Side-chain changes in a minibinder against an Ancylobacter DUF930 protein

The target was a DUF930 domain-containing protein from Ancylobacter.

Target sequence: MIRATRMLSEQALDSPRSRGLRRSLATLAGDERMAQLCDLEAMEQVQAWNASFQPDRLVDYALSDTRMEGDTLVAHGGAFRSRRQWYEISFRCELDPSQRKVIGFAFHVGEAIPRDEWAIDNLAASR

Starting binder sequence: MSKENLRAILFFLNFLSSVIDRMAKANKEKYGTSEPTEEQVKILLKYIDDASKMIKELLKEEEQ

This is the structural model for those sequences.
Amino acid sequence: MIRATRMLSEQALDSPRSRGLRRSLATLAGDERMAQLCDLEAMEQVQAWNASFQPDRLVDYALSDTRMEGDTLVAHGGAFRSRRQWYEISFRCELDPSQRKVIGFAFHVGEAIPRDEWAIDNLAASR
Amino acid sequence: MSKENLRAILFFLNFLSSVIDRMAKANKEKYGTSEPTEEQVKILLKYIDDASKMIKELLKEEEQ
Repeated sequence: MIRATRMLSEQALDSPRSRGLRRSLATLAGDERMAQLCDLEAMEQVQAWNASFQPDRLVDYALSDTRMEGDTLVAHGGAFRSRRQWYEISFRCELDPSQRKVIGFAFHVGEAIPRDEWAIDNLAASR
Repeated sequence: MSKENLRAILFFLNFLSSVIDRMAKANKEKYGTSEPTEEQVKILLKYIDDASKMIKELLKEEEQ
């Protein structure tokens, strides 16, 4: 896994242009809000790691259900979409529930997911 | 529009998609249907309104 040295979701959410998103996130139940924060972190980290990726969707449960390990969200079978192609992703996302921010993140980008598997894996068709 | 503003809109659209997907998954497991409840429709419309407000703010920023 690639270990992030700097959390990127906090920076993205701290912008005045993200005020509406911050308000909407605050209305979610705790576990759902944590998952959304981790998904945002994942997309930011993938793009920062390899600029040829431009993630625009992420489904952290695409290939298998996620698991909470204390304050860590573990996605073993996630997927993200970039440039009309879905890719496997796994990550460990450590949260600070009292402050509702990501404080640790590690990830692995896997292979492109064959198009004939998208419907089985709960992925939106993309042409 | 700036690259940063477009990215903010993209993140909000991803947020909306994820809320809808999780809502449908939970409803299918709990009620046997992916159809949203009346309360869930109200929640989704509120999020859409929040996105519209964000876009309006970004458009004003572009004018300045």

Every structure and binding outcome here was predicted by computation, and none was measured.

The first trial changed asparagine 5 to serine in the binder's first helix, where the asparagine hydrogen-bonded to target Arg17. The change was predicted to render the binder neither more nor less potent. Serine made the same bond, so either small polar residue apparently served. The starting design remained the parent sequence, the one on which changes were made and against which they were judged.

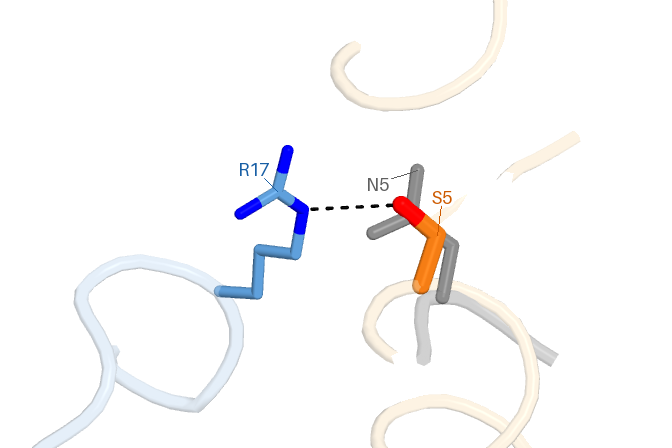
Asparagine 5 to serine beside target Arg17, with the old side chain gray, the new one orange and target residues blue. These views use one predicted model apiece and draw its polar contacts as dashes; a bond that most other predictions lack is treated as absent in the text.

Trial 2 combined serine 17 to glutamate, serine 18 to threonine and aspartate 21 to tyrosine. Binder Ser17 had rested against target Arg57, Ser18 had hydrogen-bonded to target Gln36, and Asp21 had formed a salt bridge with Arg57. This form was predicted to grip the target less tightly. It yielded no reliable model of the complex, and no single change could be blamed.

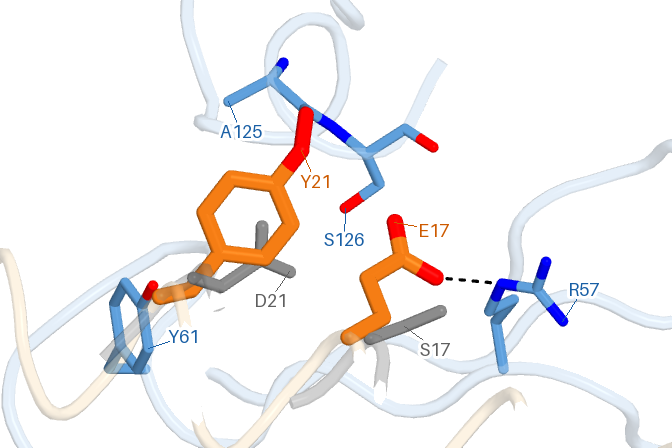
Aspartate 21 to tyrosine and serine 17 to glutamate, with target Arg57, Tyr61, Ala125 and Ser126.

Trial 3 changed phenylalanine 15 to glutamine. The ring had nestled among target Leu21, Ser24, Leu25, Leu28 and Gln36. Following this change, the binder was expected to bind more weakly. Its placement became uncertain, probably because a polar amide was a poor substitute for a ring among leucines.

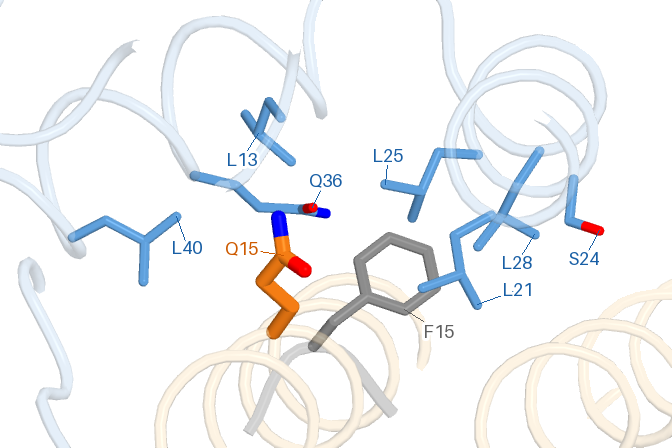
Phenylalanine 15 to glutamine, with target Leu21, Ser24, Leu25, Leu28 and Gln36.

In trial 4 the change was alanine 8 to lysine, where a methyl group had lain against target Arg17. It rendered the binder less potent in the prediction. No dependable bound arrangement emerged, but a long, positive side chain could have both crowded and repelled the arginine.

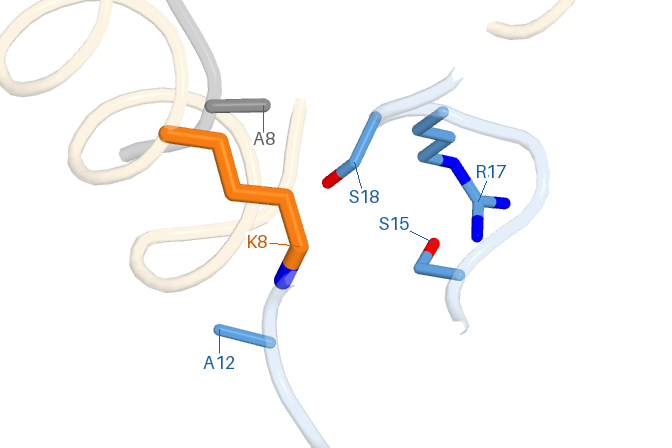
Alanine 8 to lysine, with target Ala12, Ser15, Arg17 and Ser18.

Trial 5 joined phenylalanine 15 to glutamine with arginine 22 to tyrosine and glutamate 57 to glutamine. Besides the ring's leucine contacts, this involved binder Arg22, which touched target Glu32 and Tyr61 and paired with Asp39 and Asp60, and binder Glu57, which paired with target Arg19. This form was predicted to grip less tightly. Its position on the target was unresolved, and since the change at 15 had been unfavorable alone, little could be said of the other two.

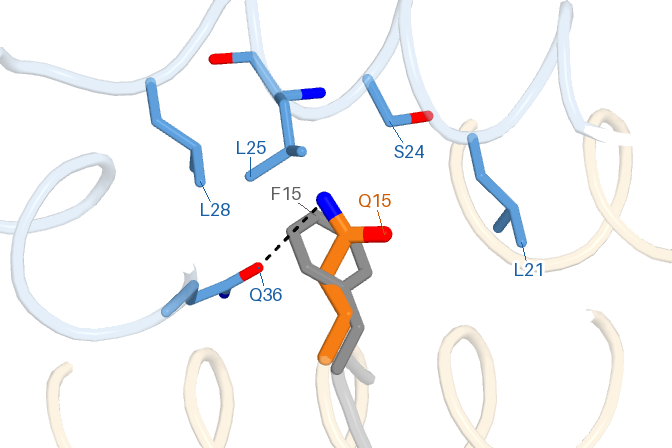
Phenylalanine 15 to glutamine, with target Leu21, Ser24, Leu25, Leu28 and Gln36.

Trial 6 changed phenylalanine 11 to tyrosine, phenylalanine 12 to tyrosine and serine 17 to lysine. On the target, the first ring had contacted Leu40 and Glu44, the second Gly20 and Leu21, and the serine Arg57. Following these changes, the binder was predicted to bind far more strongly, and this became the parent sequence.

Both rings kept their packing, while Tyr11 added contact with target Met43 and a hydrogen bond to Glu44, and Tyr12 bonded to target Ser24. Hydroxyls plausibly suited the polar rim of this hydrophobic patch, though no change was tested alone. Lys17 lay along target Arg57, near the like charge of Arg81. Binder Ser18 and Asp50 lost their bonds to target Gln36 and Ser24, respectively.

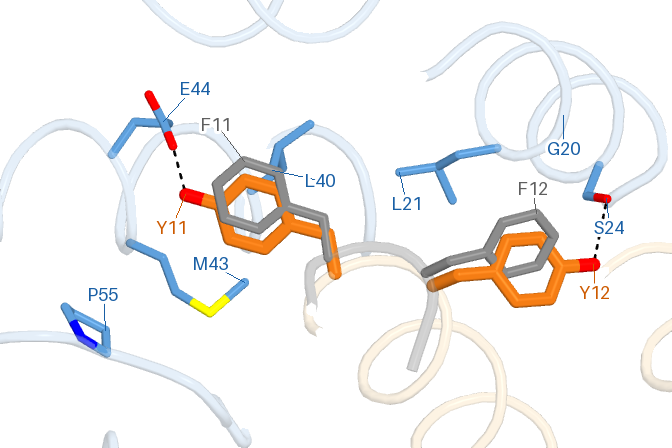
Phenylalanine 11 to tyrosine and phenylalanine 12 to tyrosine, with target Gly20, Leu21, Ser24, Leu40, Met43 and Glu44.

Trial 7 changed serine 18 to proline. In the parent sequence, the serine touched target Gln36 and hydrogen-bonded to Arg57. The change was predicted to render the binder far less potent. The complex could not be modelled with confidence; proline lacks a backbone amide hydrogen and probably disturbed the helix carrying most of the interface.

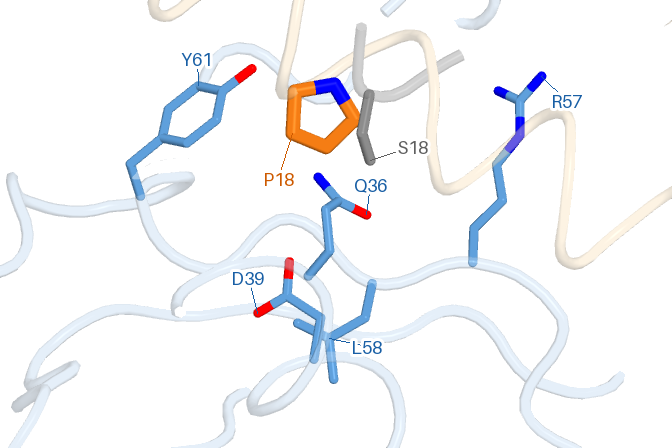
Serine 18 to proline, with target Gln36, Asp39, Arg57, Leu58 and Tyr61.

Trial 8 changed asparagine 14 to glutamine. The asparagine had lain against target Met43 and Arg57, hydrogen-bonding to Arg57 and the backbone of Leu58. The glutamine form was predicted to grip more tightly and became the parent sequence. It kept both bonds and added packing against Leu58, while binder Phe15 lost touch with target Gln36. Glutamine may have met the target's strand with better geometry, though the contacts did not establish why.

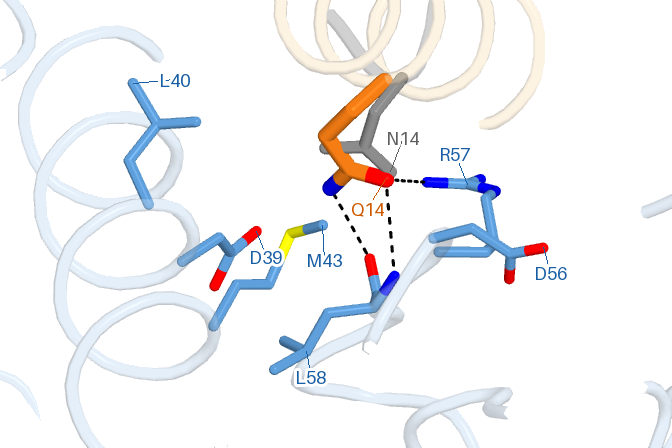
Asparagine 14 to glutamine, with target Met43, Arg57 and Leu58.

Trial 9 changed serine 18 to asparagine, where the serine now simply rested against target Gln36. Following the change, the binder was expected to bind about as strongly as before. Asparagine hydrogen-bonded to target Gln36, Asp39 and Arg57, but these bonds may only have repaid the cost of displacing water. The serine stayed.

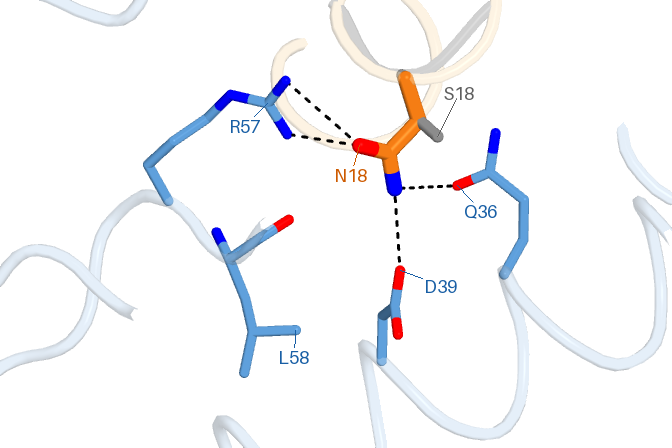
Serine 18 to asparagine, with target Gln36, Asp39, Arg57 and Leu58.

Trial 10 changed asparagine 5 to phenylalanine, at the residue hydrogen-bonded to target Arg17. This rendered the binder far less potent in the prediction. The ring only grazed the arginine, and farther along the helix binder Lys17 and Asp21 lost their contacts with target Arg127. Given the earlier serine result, the position seemed to need a small hydrogen-bonding group.

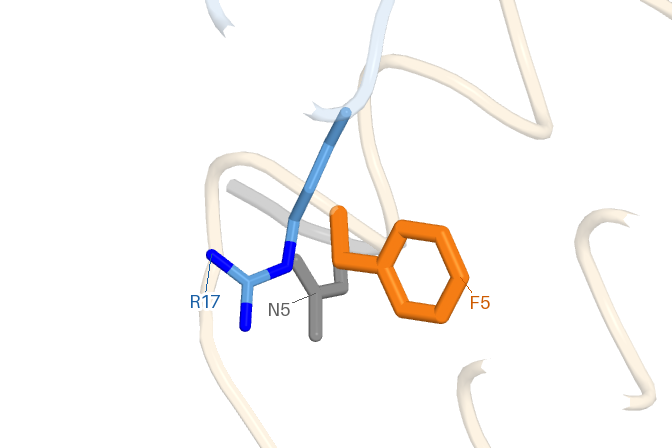
Asparagine 5 to phenylalanine, beside target Arg17.

Trial 11 changed serine 18 to glutamine, again beside target Gln36. This form was predicted to grip far less tightly. Glutamine bonded to target Asp39 and Arg57, but binder Lys17 lost a bond to the backbone of target Ser126 and approached the like charge of Arg57, and binder Asp21 lost its salt bridge with target Arg127. Since asparagine had been tolerated, one more methylene was probably enough to displace the neighbors.

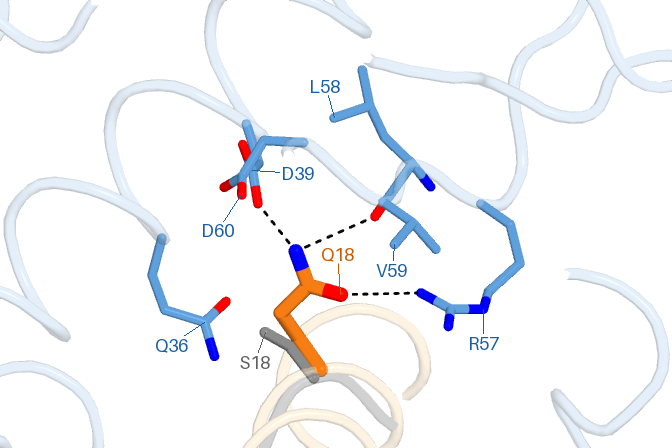
Serine 18 to glutamine, with target Gln36, Asp39, Arg57 and Asp60.

Trial 12 changed tyrosine 12 to glutamine. The tyrosine had covered target Leu21 and Ser24 and hydrogen-bonded to the latter. Following this change, the binder was predicted to bind more weakly. Glutamine touched Leu21 and bonded to its backbone but no longer reached Ser24, suggesting that a hydrogen bond could not replace the ring's breadth.

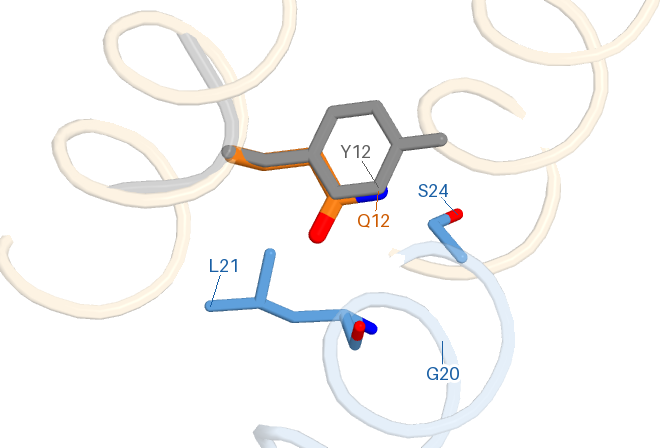
Tyrosine 12 to glutamine, with target Gly20, Leu21 and Ser24.

Trial 13 changed tyrosine 47 to tryptophan in the second helix, where the tyrosine met target Ser24 and hydrogen-bonded to Thr27. The change was predicted to render the binder far less potent. Tryptophan contacted Ser24 and Leu28 but lacked the Thr27 bond. Binder Tyr12 also slipped from target Ser24 toward Gly20, and binder Lys17 and Ser18 lost contacts, so the larger ring may have shifted the first helix.

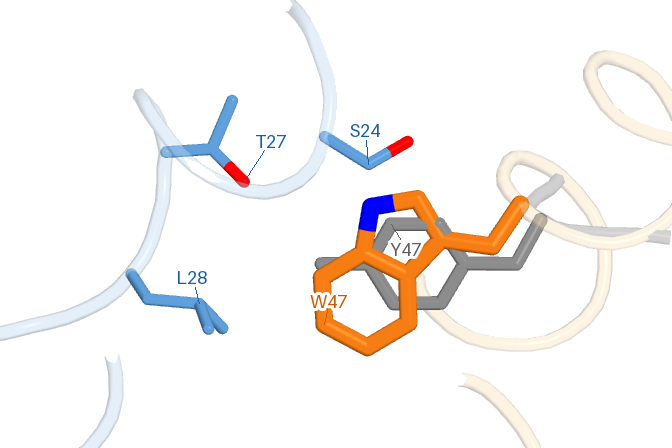
Tyrosine 47 to tryptophan, with target Ser24, Thr27 and Leu28.

Trial 14 changed glutamine 14 to methionine. The glutamine had packed against target Met43, Arg57 and Leu58 and bonded to the last two. The methionine form was expected to grip far less tightly. It touched Met43 and Asp56 but made neither bond, and binder Tyr11 lost contact with target Met43. Similar length was apparently insufficient without a polar tip to engage the strand.

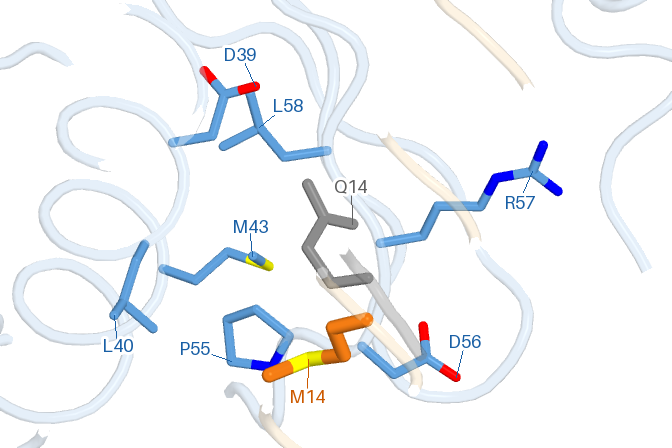
Glutamine 14 to methionine, with target Met43, Asp56, Arg57 and Leu58.

Trial 15 changed methionine 54 to glutamine, at a second-helix residue that only brushed target Arg17. Following the change, the binder was predicted to bind more strongly, and this became the parent sequence. Glutamine lay against Arg17 and hydrogen-bonded to the backbone of target Arg19 and Gly20, while binder Tyr12 gained packing and a backbone bond at Gly20. The amide probably satisfied backbone groups left exposed at the start of this target helix.

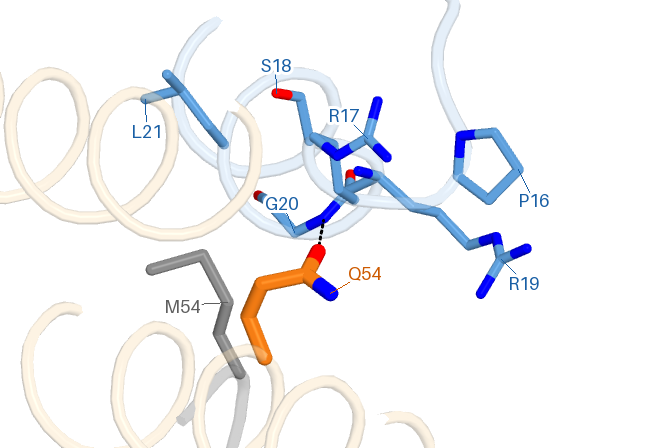
Methionine 54 to glutamine, with target Arg17, Ser18, Arg19 and Gly20.

Trial 16 changed arginine 7 to glutamine. By now the arginine made only glancing contact with target Glu44 and Gln47. The change rendered the binder neither more nor less potent in the prediction and was not kept. Glutamine merely skimmed Gln47, so there had probably been little to lose.

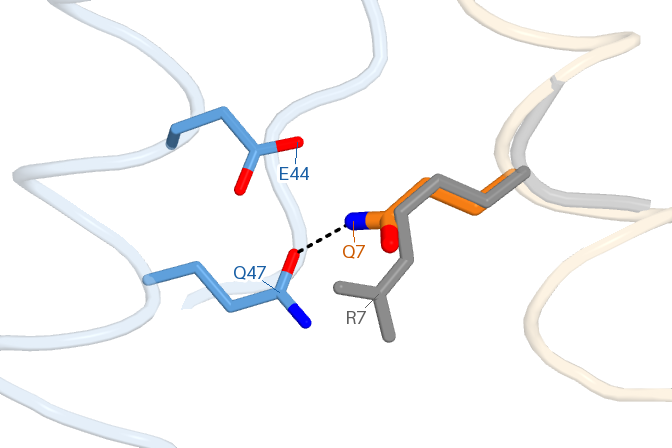
Arginine 7 to glutamine, with target Glu44 and Gln47.

Trial 17 changed glutamate 57 to aspartate, shortening the binder residue that paired with target Arg19. This form was predicted to grip about as tightly and was not carried forward. Aspartate found no lasting partner, and binder Gln54 moved one backbone bond from target Arg19 to Leu21. The salt bridge seemed dispensable.

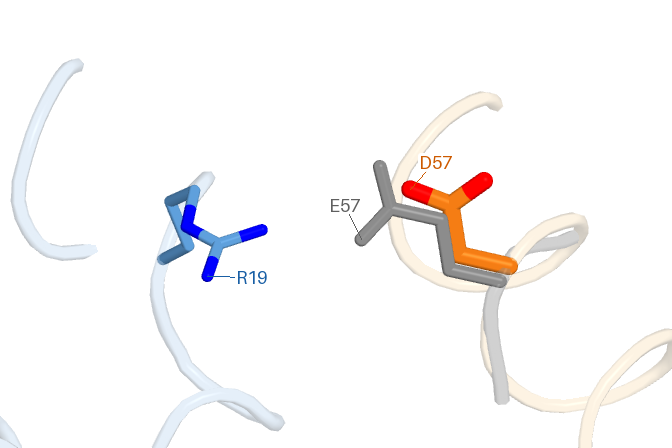
Glutamate 57 to aspartate, with target Arg19.

Trial 18 changed glutamine 14 to aspartate, at the residue touching target Met43 and bonded to Arg57 and the Leu58 backbone. Following this change, the binder was expected to bind about as strongly as before, and glutamine stayed. Aspartate preserved the packing and backbone bond and formed a salt bridge with Arg57. Being as short as the original asparagine, it may have made up the difference through charge.

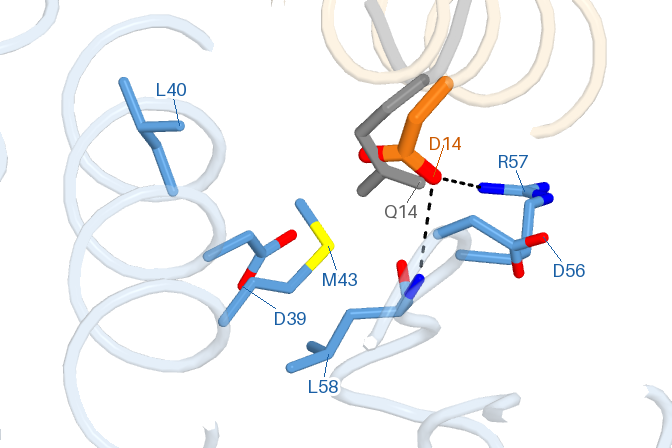
Glutamine 14 to aspartate, with target Met43, Arg57 and Leu58.

Trial 19 changed glutamine 14 to arginine, at the same link to target Arg57 and Leu58. This was predicted to render the binder far less potent. Arginine still touched target Met43 but turned toward Glu44 and the Pro55 backbone, abandoning both original bonds, perhaps repelled by Arg57. As with methionine, losing those bonds seemed to outweigh any new contacts.

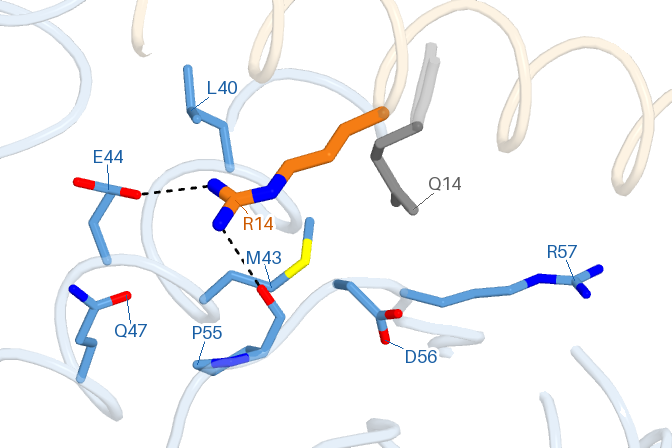
Glutamine 14 to arginine, with target Met43, Glu44, Pro55 and Arg57.

The best design came from trial 15 and carried phenylalanine 11 to tyrosine, phenylalanine 12 to tyrosine, asparagine 14 to glutamine, serine 17 to lysine and methionine 54 to glutamine. Its interface was modelled with confidence, and it was predicted to bind far more strongly than the starting design.

Final binder sequence: MSKENLRAILYYLQFLKSVIDRMAKANKEKYGTSEPTEEQVKILLKYIDDASKQIKELLKEEEQ

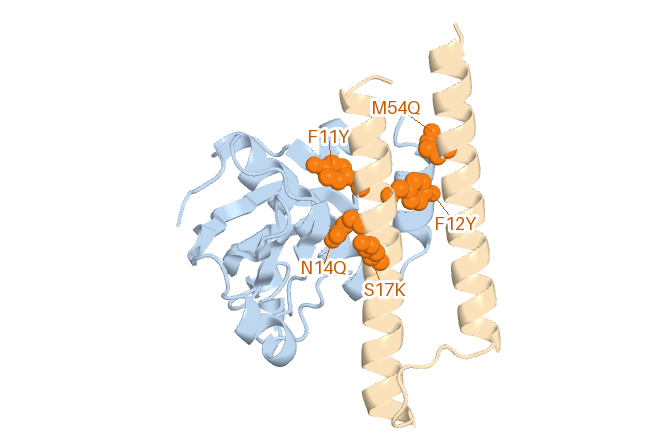
The whole final complex, with the target pale blue, the binder pale orange and the side chains that differ from the start as orange spheres.

For this target, the predictions favored an aromatic core edged with hydrogen bonds. Binder Phe15 covered the target's leucines, flanked by Tyr11 and Tyr12, whose gain could not be separated from that of Lys17. Position 14 did best with glutamine or aspartate engaging target Arg57 and the Leu58 backbone, position 54 with glutamine facing the backbone around target Gly20, and position 47 with tyrosine reaching target Thr27. Small side chains suited positions 5, 8 and 18, polar ones at 5 and 18. Binder Arg22 and Lys25 met target aspartates but were never tested alone, while positions 7 and 57 tolerated the single changes tried.

The predictions disfavored glutamine in place of the rings at 12 or 15, methionine or arginine at 14, proline or glutamine at 18, lysine at 8, and bulkier side chains at 5 or 47. New contacts tended not to help when they came at the expense of established ones.